Target, a single-stranded DNA-binding protein from Halanaerobiales: MLNHIVLIGRLVRDPELRYISNGTAVSNFTLAVERNYTNQQGERDVDFIRIVTWRKLAETCAHHLGKGRLVAVEGSLQISSSEKDGRTYTNPQVIANEVRFLDWPNDNNRDNRSTNNTNATNNNNNDSGNDTTDNFDIDDNFDVPF

Starting design, a 92-residue helical minibinder: DDDEDDRILARLMRQFRSQFGFLLEIADDEEIKRLKEMLRLMREGREEEADEVMDRMLDEIGEENPELVNNIMNLYGIGRDILDYRAARRRQ

In silico complex, binder last:
Amino acid sequence: MLNHIVLIGRLVRDPELRYISNGTAVSNFTLAVERNYTNQQGERDVDFIRIVTWRKLAETCAHHLGKGRLVAVEGSLQISSSEKDGRTYTNPQVIANEVRFLDWPNDNNRDNRSTNNTNATNNNNNDSGNDTTDNFDIDDNFDVPF
Amino acid sequence: DDDEDDRILARLMRQFRSQFGFLLEIADDEEIKRLKEMLRLMREGREEEADEVMDRMLDEIGEENPELVNNIMNLYGIGRDILDYRAARRRQ
């Protein structure tokens, strides 16, 4: 079957890089992707997509990318899902096969207008938008607030 | 813009809770305990200690369970996005 996703967007912050057993690298970053249309307030909503990279690609991304850089990501969409007590938790992420740097490092410091990615607004919809999801965490002594 | 910032934070918090909720269903008790410790340390600004807990947890899981590693990395990333976003608001 086919599972292939391509995204173009800007990094929200510097990538996180970690090494696990035997020195295998894994990296994570969040990509801000503007939608192609404006909402009723005349603003373009932004989606924040979690990107995970492994091995050499993880090292390359973490060493060369930083907040605000423009990239194209190609990979597969993975959706982690669970259900407990009638609630469904759905967590999408992209496992990258390839990341292409669309701006040059020197041009990256010029940062013209590429920084207009802050009008991300989402209406929640379903309970995934409710901060009280909390509730199933409550049963397990979760006490780390944000 | 303050209203927009509040909406972004609310969405990040929702994503965080969804990711943590999933992990509660698939991680074993020791992993959950380490996740909670890592998150507490992050909240308290003790980033080096949080990083050490994270590294030990990922090292024990290994690349044999990439789904678990991917979701833990995702949770950490959302948490950092929340903290960074709150820090940026403070400067406005």
């Amino acid at each position: 079957m086919l599972n292939h996703i391509v995204l173009i967007g800007r990094l929200v912050r510097d990538p996180e890089l970690r090494y696990i057993s035997n020195g295998t690298a894994v990296s994570n970053f969040t990509l801000a992707v503007e939608r192609n249309y404006t909402n009723q307030q005349g603003e373009r909503d932004v989606d924040f997509i979690r990107i995970v990279t492994w091995r050499k690609l993880a090292e390359t991304c973490a060493h060369h990318l930083g907040k605000g850089r423009l990239v194209a990501v190609e990979g597969s969409l993975q959706i982690s899902s669970s259900e407990k007590d009638g609630r469904t938790y759905t967590n999408p992420q992209v496992i990258a096969n390839e990341v292409r740097f669309l701006d040059w490092p020197n041009d990256n410091n010029r940062d013209n207008r590429s920084t207009n990615n802050t009008n991300a607004t989402n209406n929640n919809n379903n309970d995934s938008g409710n901060d009280t999801t909390d509730n199933f965490d409550i049963d397990d002594n979760f006490d780390v607030p944000f | 813009d303050d209203d927009e910032d509040d909406r972004i934070l609310a969405r990040l918090m929702r994503q965080f809770r969804s990711q943590f909720g999933f992990l509660l269903e698939i991680a074993d008790d020791e992993e959950i305990k380490r996740l909670k410790e890592m998150l507490r340390l992050m909240r308290e600004g003790r980033e080096e200690e949080a990083d050490e807990v994270m590294d030990r947890m990922l090292d024990e899981i290994g690349e044999e369970n990439p789904e678990l590693v991917n979701n833990i990395m995702n949770l950490y990333g959302i948490g950092r996005d929340i903290l960074d976003y709150r820090a940026a608001r403070r400067r406005q």

The site lay across the target's β-strands and neighbouring loops. Binder helix 1 met target Phe48 and Asn91, helix 3 paired acidic side chains with target Arg18, and helix 4 ran from target Trp54 past Val26 to Arg50 and Arg13. Phe142 and Phe146, in the target's acidic tail, rested against hydrophobic binder residues. All structures and binding changes described here were predicted by a computational model, and none was observed experimentally.

## Mutant 1: Glu4→Lys

Glu4→Lys was predicted to leave binding about the same, and the starting design was retained. In helix 1, Glu4 had sat near the like-charged target Glu43. Lysine removed that pairing but only grazed the target glutamate, which may explain why reversing the charge brought no gain.

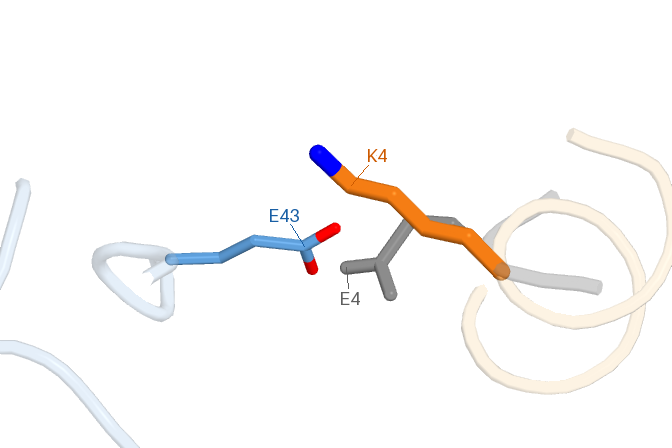
Glu4→Lys near target Glu43, with the old binder overlaid on the new pose (old side chain gray, new orange, target residues blue). These views use one predicted model apiece and draw its polar contacts as dashes; the text follows the consensus of the predictions, so the two can differ.

## Mutant 2: Ser18→Lys

With Ser18→Lys, the modelled interface deteriorated sharply. This helix 1 serine had hydrogen-bonded to target Asn91 and the backbone of target Thr90. Lysine made only glancing contact there, and the binder shifted. A short hydroxyl side chain probably suited this close approach to a strand, where a long, charged one could not make the same bonds.

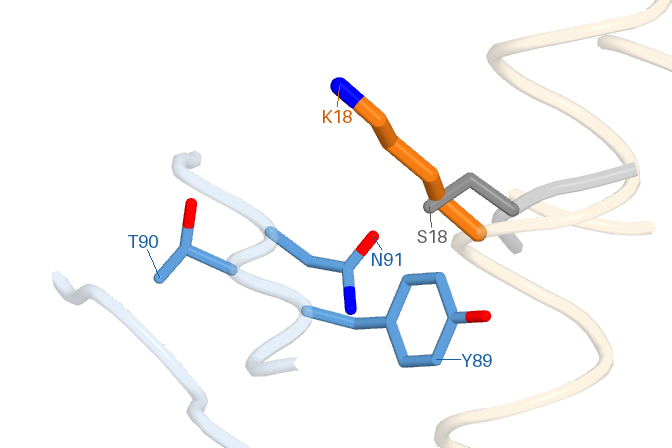
Ser18→Lys beside target Tyr89, Thr90 and Asn91.

## Mutant 3: Met73→Phe

Met73→Phe was predicted to impair binding. From helix 4, methionine had lain against target Arg18, Val26, Ser27 and Asn28. Phenylalanine kept these partners and added target Glu16, but the pose moved and binder Asp51 lost its backbone hydrogen bond to target Arg18. The rigid ring may have fitted this surface less well than flexible methionine.

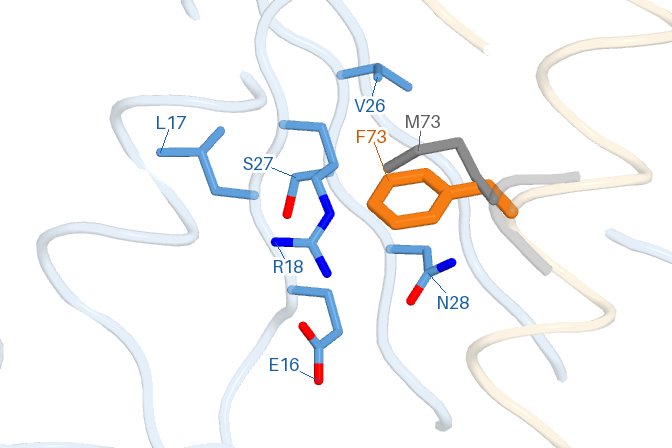
Met73→Phe among target Glu16, Arg18, Val26, Ser27 and Asn28.

## Mutant 4: Arg40→Ser

The modelled interface deteriorated with Arg40→Ser. Neither residue made a lasting target contact from this helix 2 position, although the binder shifted and its Glu25 stopped packing against target Lys84. The local contacts did not explain the result.

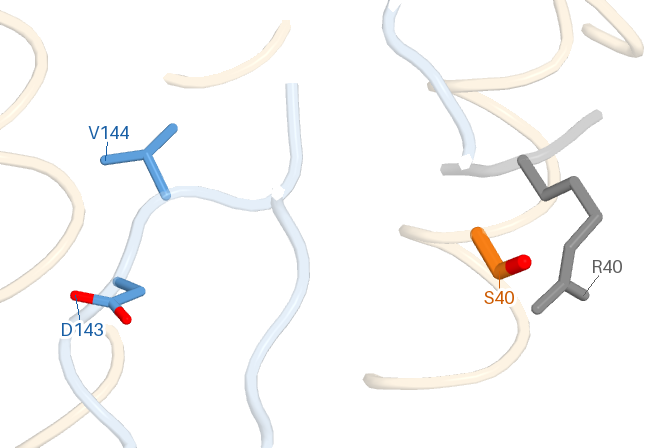
Arg40→Ser with target Asp143 and Val144.

## Mutant 5: Leu39→Glu

Leu39→Glu, also in helix 2, was predicted to impair binding. Leucine had nestled against target Phe142 and Phe146, whereas glutamate held no stable contact. The pose changed, and binder Phe16 also lost target Phe146. A carboxylate was probably a poor partner for aromatic rings in an already acidic tail.

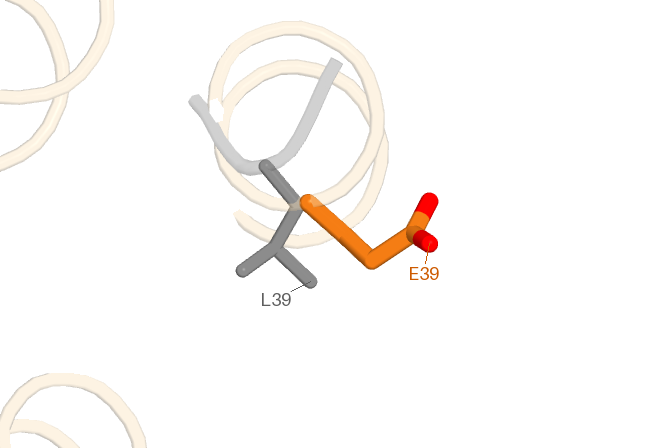
Leu39→Glu, with the old binder overlaid on the new pose and no target residue near enough to draw.

## Mutant 6: Asp59→Gln

Asp59→Gln was predicted to improve binding and gave the best design so far. In helix 3, aspartate had hydrogen-bonded to the backbone of target Ser21, while glutamine only brushed that strand. The binder shifted, however, and its Ile61 formed backbone hydrogen bonds with target Ser21, while its Arg17 reached target Phe142. The benefit may have come from this rearrangement more than from glutamine's own contacts.

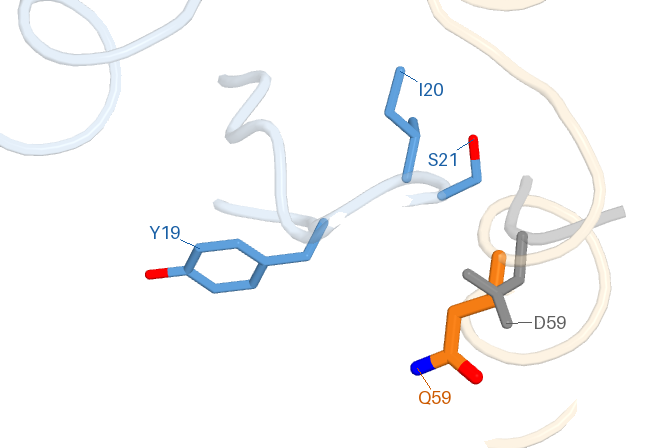
Asp59→Gln beside target Tyr19, Ile20 and Ser21.

## Mutant 7: Glu63→Phe + Asn71→Asp

Added to the Gln59 design, Glu63→Phe + Asn71→Asp was predicted to impair binding severely. In a binder loop, Glu63 had made a salt bridge with target Arg55 and a hydrogen bond to target Thr24. Phenylalanine lost both and lay against target Ile20 and Trp54. In helix 4, Asp71 kept the hydrogen bond to target Ser80 and added one to target Gln93. Losing the loop's polar contacts was a plausible cause, but neither mutation was tested alone.

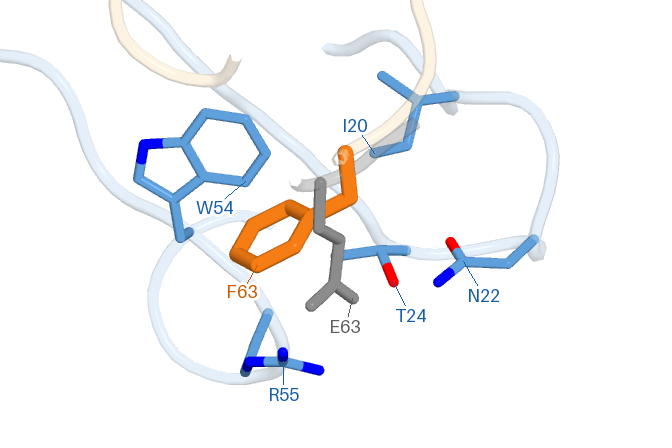
Glu63→Phe with target Ile20, Thr24, Trp54 and Arg55.

## Mutant 8: Arg17→Tyr

Arg17→Tyr left predicted binding essentially unchanged and was not kept. From helix 1, arginine had touched target Phe142, and tyrosine extended that contact to target Asp143 and Val144. Covering more of the tail brought no evident advantage.

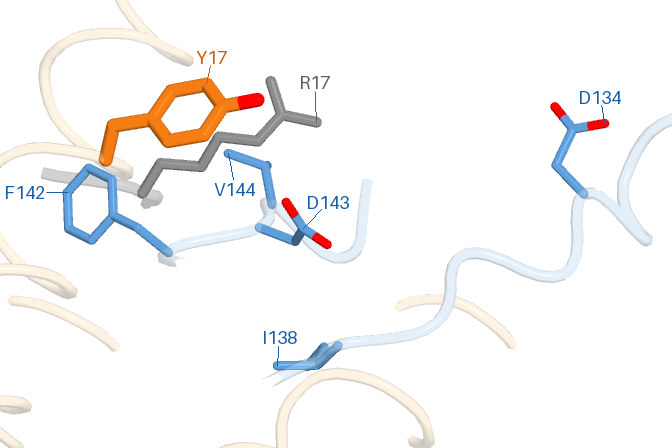
Arg17→Tyr near target Phe142, Asp143 and Val144.

## Mutant 9: Glu4→Leu

With Glu4→Leu, the modelled interface neither improved nor deteriorated appreciably. Glu4 had no persistent target contact in the best design so far, and leucine merely skimmed target Glu43, apparently finding little hydrophobic surface to cover. Glutamate was retained.

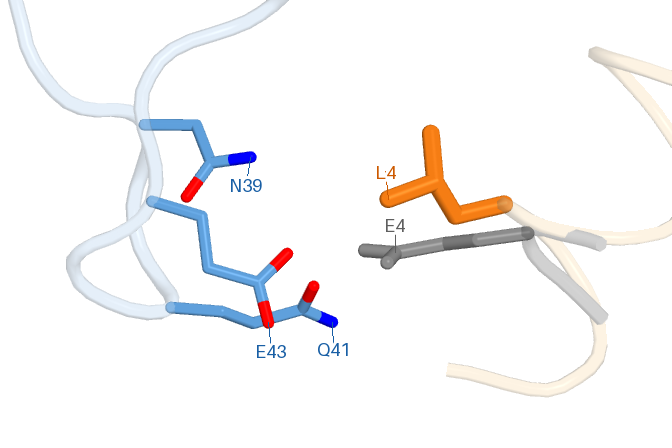
Glu4→Leu near target Asn39, Gln41 and Glu43, with the old binder overlaid on the new pose.

## Mutant 10: Glu4→Asp

Glu4→Asp was predicted to have little effect on binding and was set aside. Unlike the glutamate it replaced, aspartate sat close to the negative charge of target Glu43, and binder Met13 and Arg17 lost contacts with the target's tail. Position 4 appeared to tolerate acidic, basic and hydrophobic side chains alike.

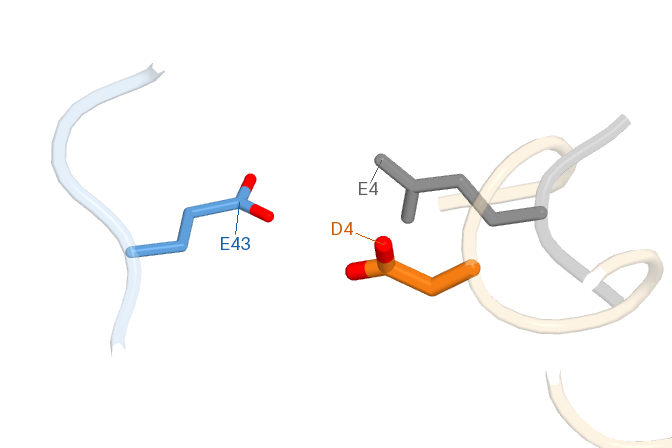
Glu4→Asp near target Glu43, with the old binder overlaid on the new pose.

## Mutant 11: Met54→Leu + Pro66→Lys

The modelled interface improved with Met54→Leu + Pro66→Lys, and both joined Gln59 in the best design so far. Leu54 in helix 3 preserved the packing against target Arg18. Lys66 in helix 4 preserved that against target Trp54, despite bringing its charge near target Arg55. As the pose shifted, binder Asp84 reached target Arg13 and binder Arg90 reached target Asn126. The new seating may have helped, but the contributions of the two mutations could not be separated.

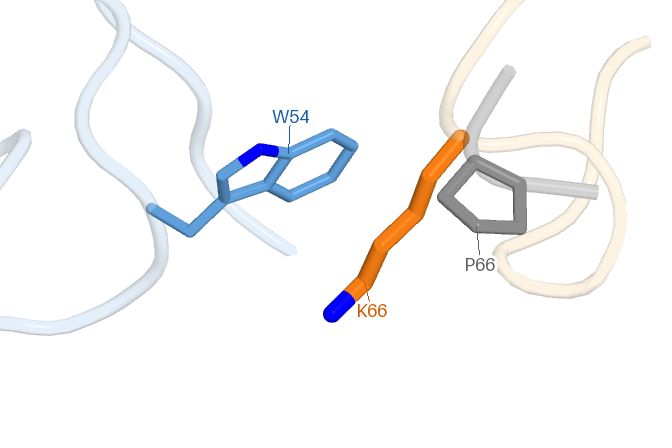
Pro66→Lys beside target Trp54.

## Mutant 12: Arg80→Lys

Predicted binding held about level with Arg80→Lys, which was not carried forward. Both side chains lay against the like-charged target Arg13 from helix 4, and lysine added a salt bridge to target Glu16. The new ion pair gave no net benefit, perhaps because the repulsion remained and other contacts were exchanged.

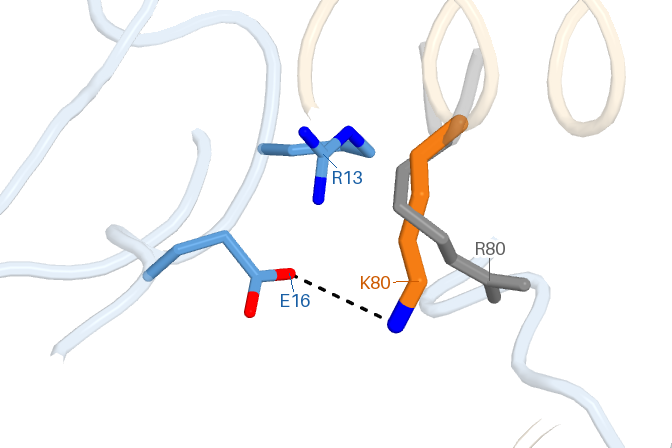
Arg80→Lys with target Arg13 and Glu16.

## Mutant 13: Met73→Asn + Leu83→Asp

Met73→Asn + Leu83→Asp was predicted to impair binding greatly. Met73 had covered the target strands around Arg18 and Val26, and Leu83 had touched target Phe146. The mutant could not be placed reliably, so its contacts were unknown. Making both helix 4 residues polar probably removed useful hydrophobic packing, though either change could have dominated.

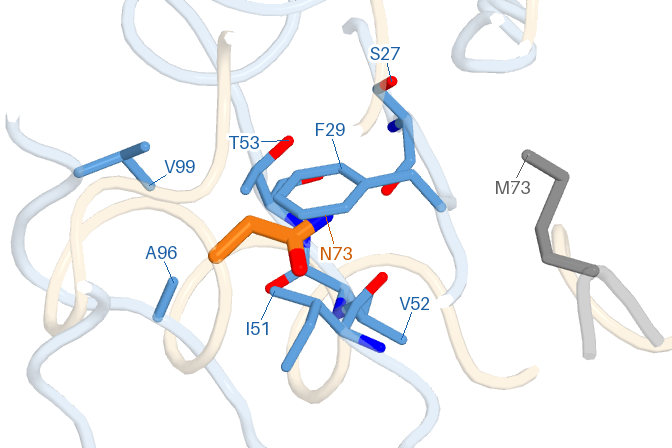
Met73→Asn overlaid on the earlier design's pose, with target residues including Ser27, Phe29 and Val52.

## Mutant 14: Tyr85→Ala

The modelled interface deteriorated severely with Tyr85→Ala. This helix 4 tyrosine had made no consistent target contact, yet the alanine mutant had no dependable pose. Interface contacts did not account for the loss, although the large ring may have supported the binder's own fold.

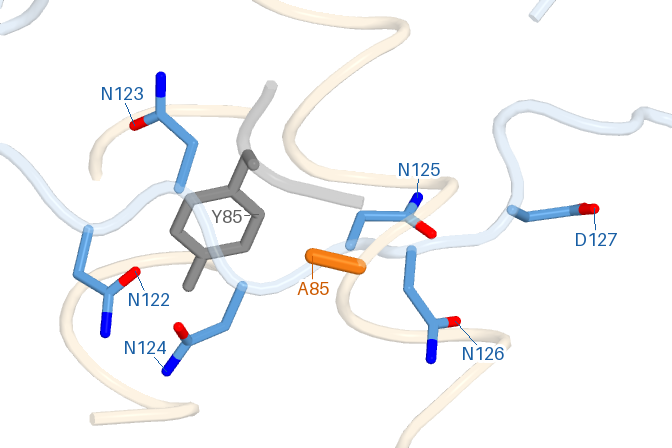
Tyr85→Ala overlaid on the earlier design's pose, with target Asn122 through Asp127.

## Mutant 15: Asp81→Ile

Asp81→Ile was predicted to improve binding and was added to the best design so far. In helix 4, aspartate had formed salt bridges with target Arg13 and Arg50 and a hydrogen bond to target Thr30. Isoleucine instead packed against target Val12, Arg13 and Thr30. Valine, threonine and the arginine stem all offer nonpolar surface, and covering it may have been worth more than ion pairs that required stripping water from a carboxylate.

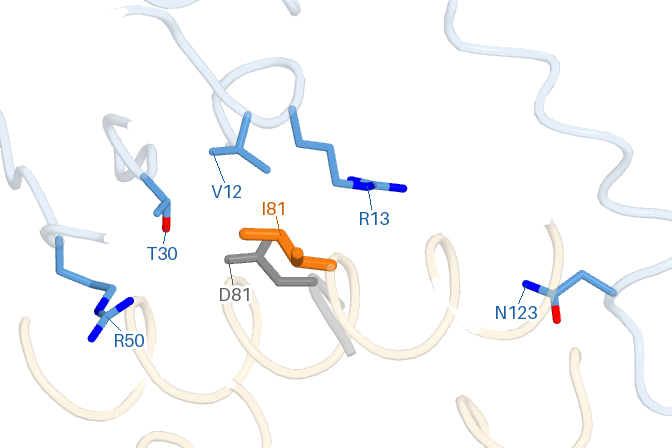
Asp81→Ile among target Val12, Arg13, Thr30 and Arg50.

## Mutant 16: Ile8→Asn

Ile8→Asn was predicted to impair binding drastically. The helix 1 isoleucine had rested on target Phe48, and with asparagine no trustworthy pose emerged. A polar amide probably could not replace the hydrophobic contact with the ring, and it may also have weakened the helix.

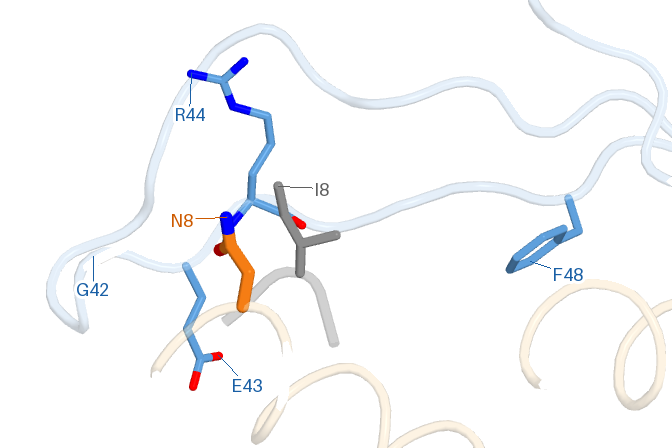
Ile8→Asn with target Glu43, Arg44 and Phe48.

## Mutant 17: Glu4→Arg + Ile8→Asn

With Glu4→Arg + Ile8→Asn, the modelled interface deteriorated greatly. Glu4 had lain near target Glu43 and Ile8 against target Phe48, but the mutant's placement was too uncertain to assign contacts. Ile8→Asn alone had been enough for a large loss, and a positive charge at position 4 did not rescue it.

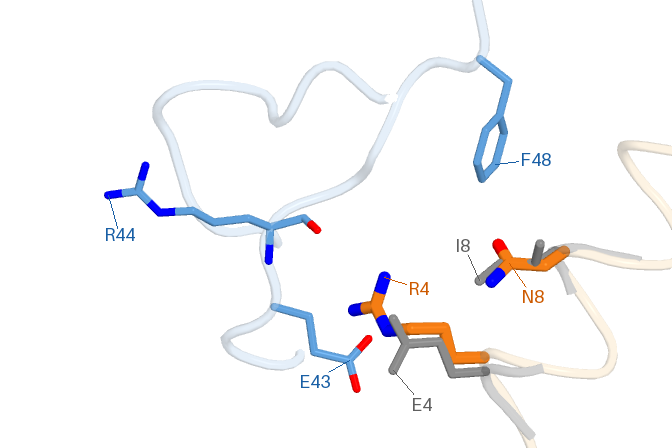
Glu4→Arg + Ile8→Asn overlaid on the earlier design's pose, with target Glu43, Arg44 and Phe48.

## Final design and target preferences

Mutant 15 was the best design overall. It carried Met54→Leu + Asp59→Gln + Pro66→Lys + Asp81→Ile and was predicted to bind far better than the start, with a confidently modelled interface.

Final sequence: DDDEDDRILARLMRQFRSQFGFLLEIADDEEIKRLKEMLRLMREGREEEADEVLDRMLQEIGEENKELVNNIMNLYGIGRIILDYRAARRRQ

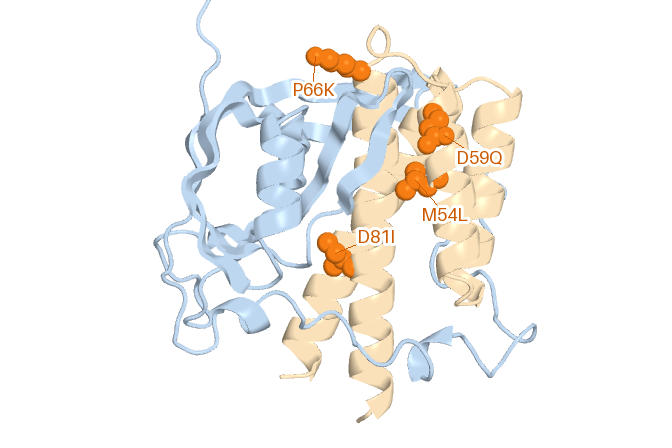
The final complex, with the target pale blue, the binder pale orange and side chains that differ from the start as orange spheres.

The predictions favored hydrophobic binder residues at several separate patches: Ile8 on target Phe48, Leu39 on the aromatic target tail, flexible Met73 on the strands around target Val26, and Ile81 on target Val12, Arg13 and Thr30. They also favored a small hydrogen-bonding residue, Ser18, beside target Thr90 and Asn91, and glutamine over aspartate at binder position 59, with the adjoining loop bonded to target Ser21. Binder Leu54 and Lys66, on target Arg18 and Trp54, were supported only as a pair. Salt bridges from binder Asp51 and Asp55 to target Arg18, and from binder Glu63 to target Arg55, persisted but were not tested in isolation.

The predictions disfavored polar replacements at binder positions 8 and 39, lysine at 18 and phenylalanine at 73. They also disfavored shortening binder Arg40 or Tyr85, even though neither had a stable target contact when mutated. Changes at binder positions 4, 17 and 80 made little difference. Overall, the modelled interface appeared to reward well-fitted packing and hydrogen bonds to the target backbone more than simply adding contacts or charge pairs.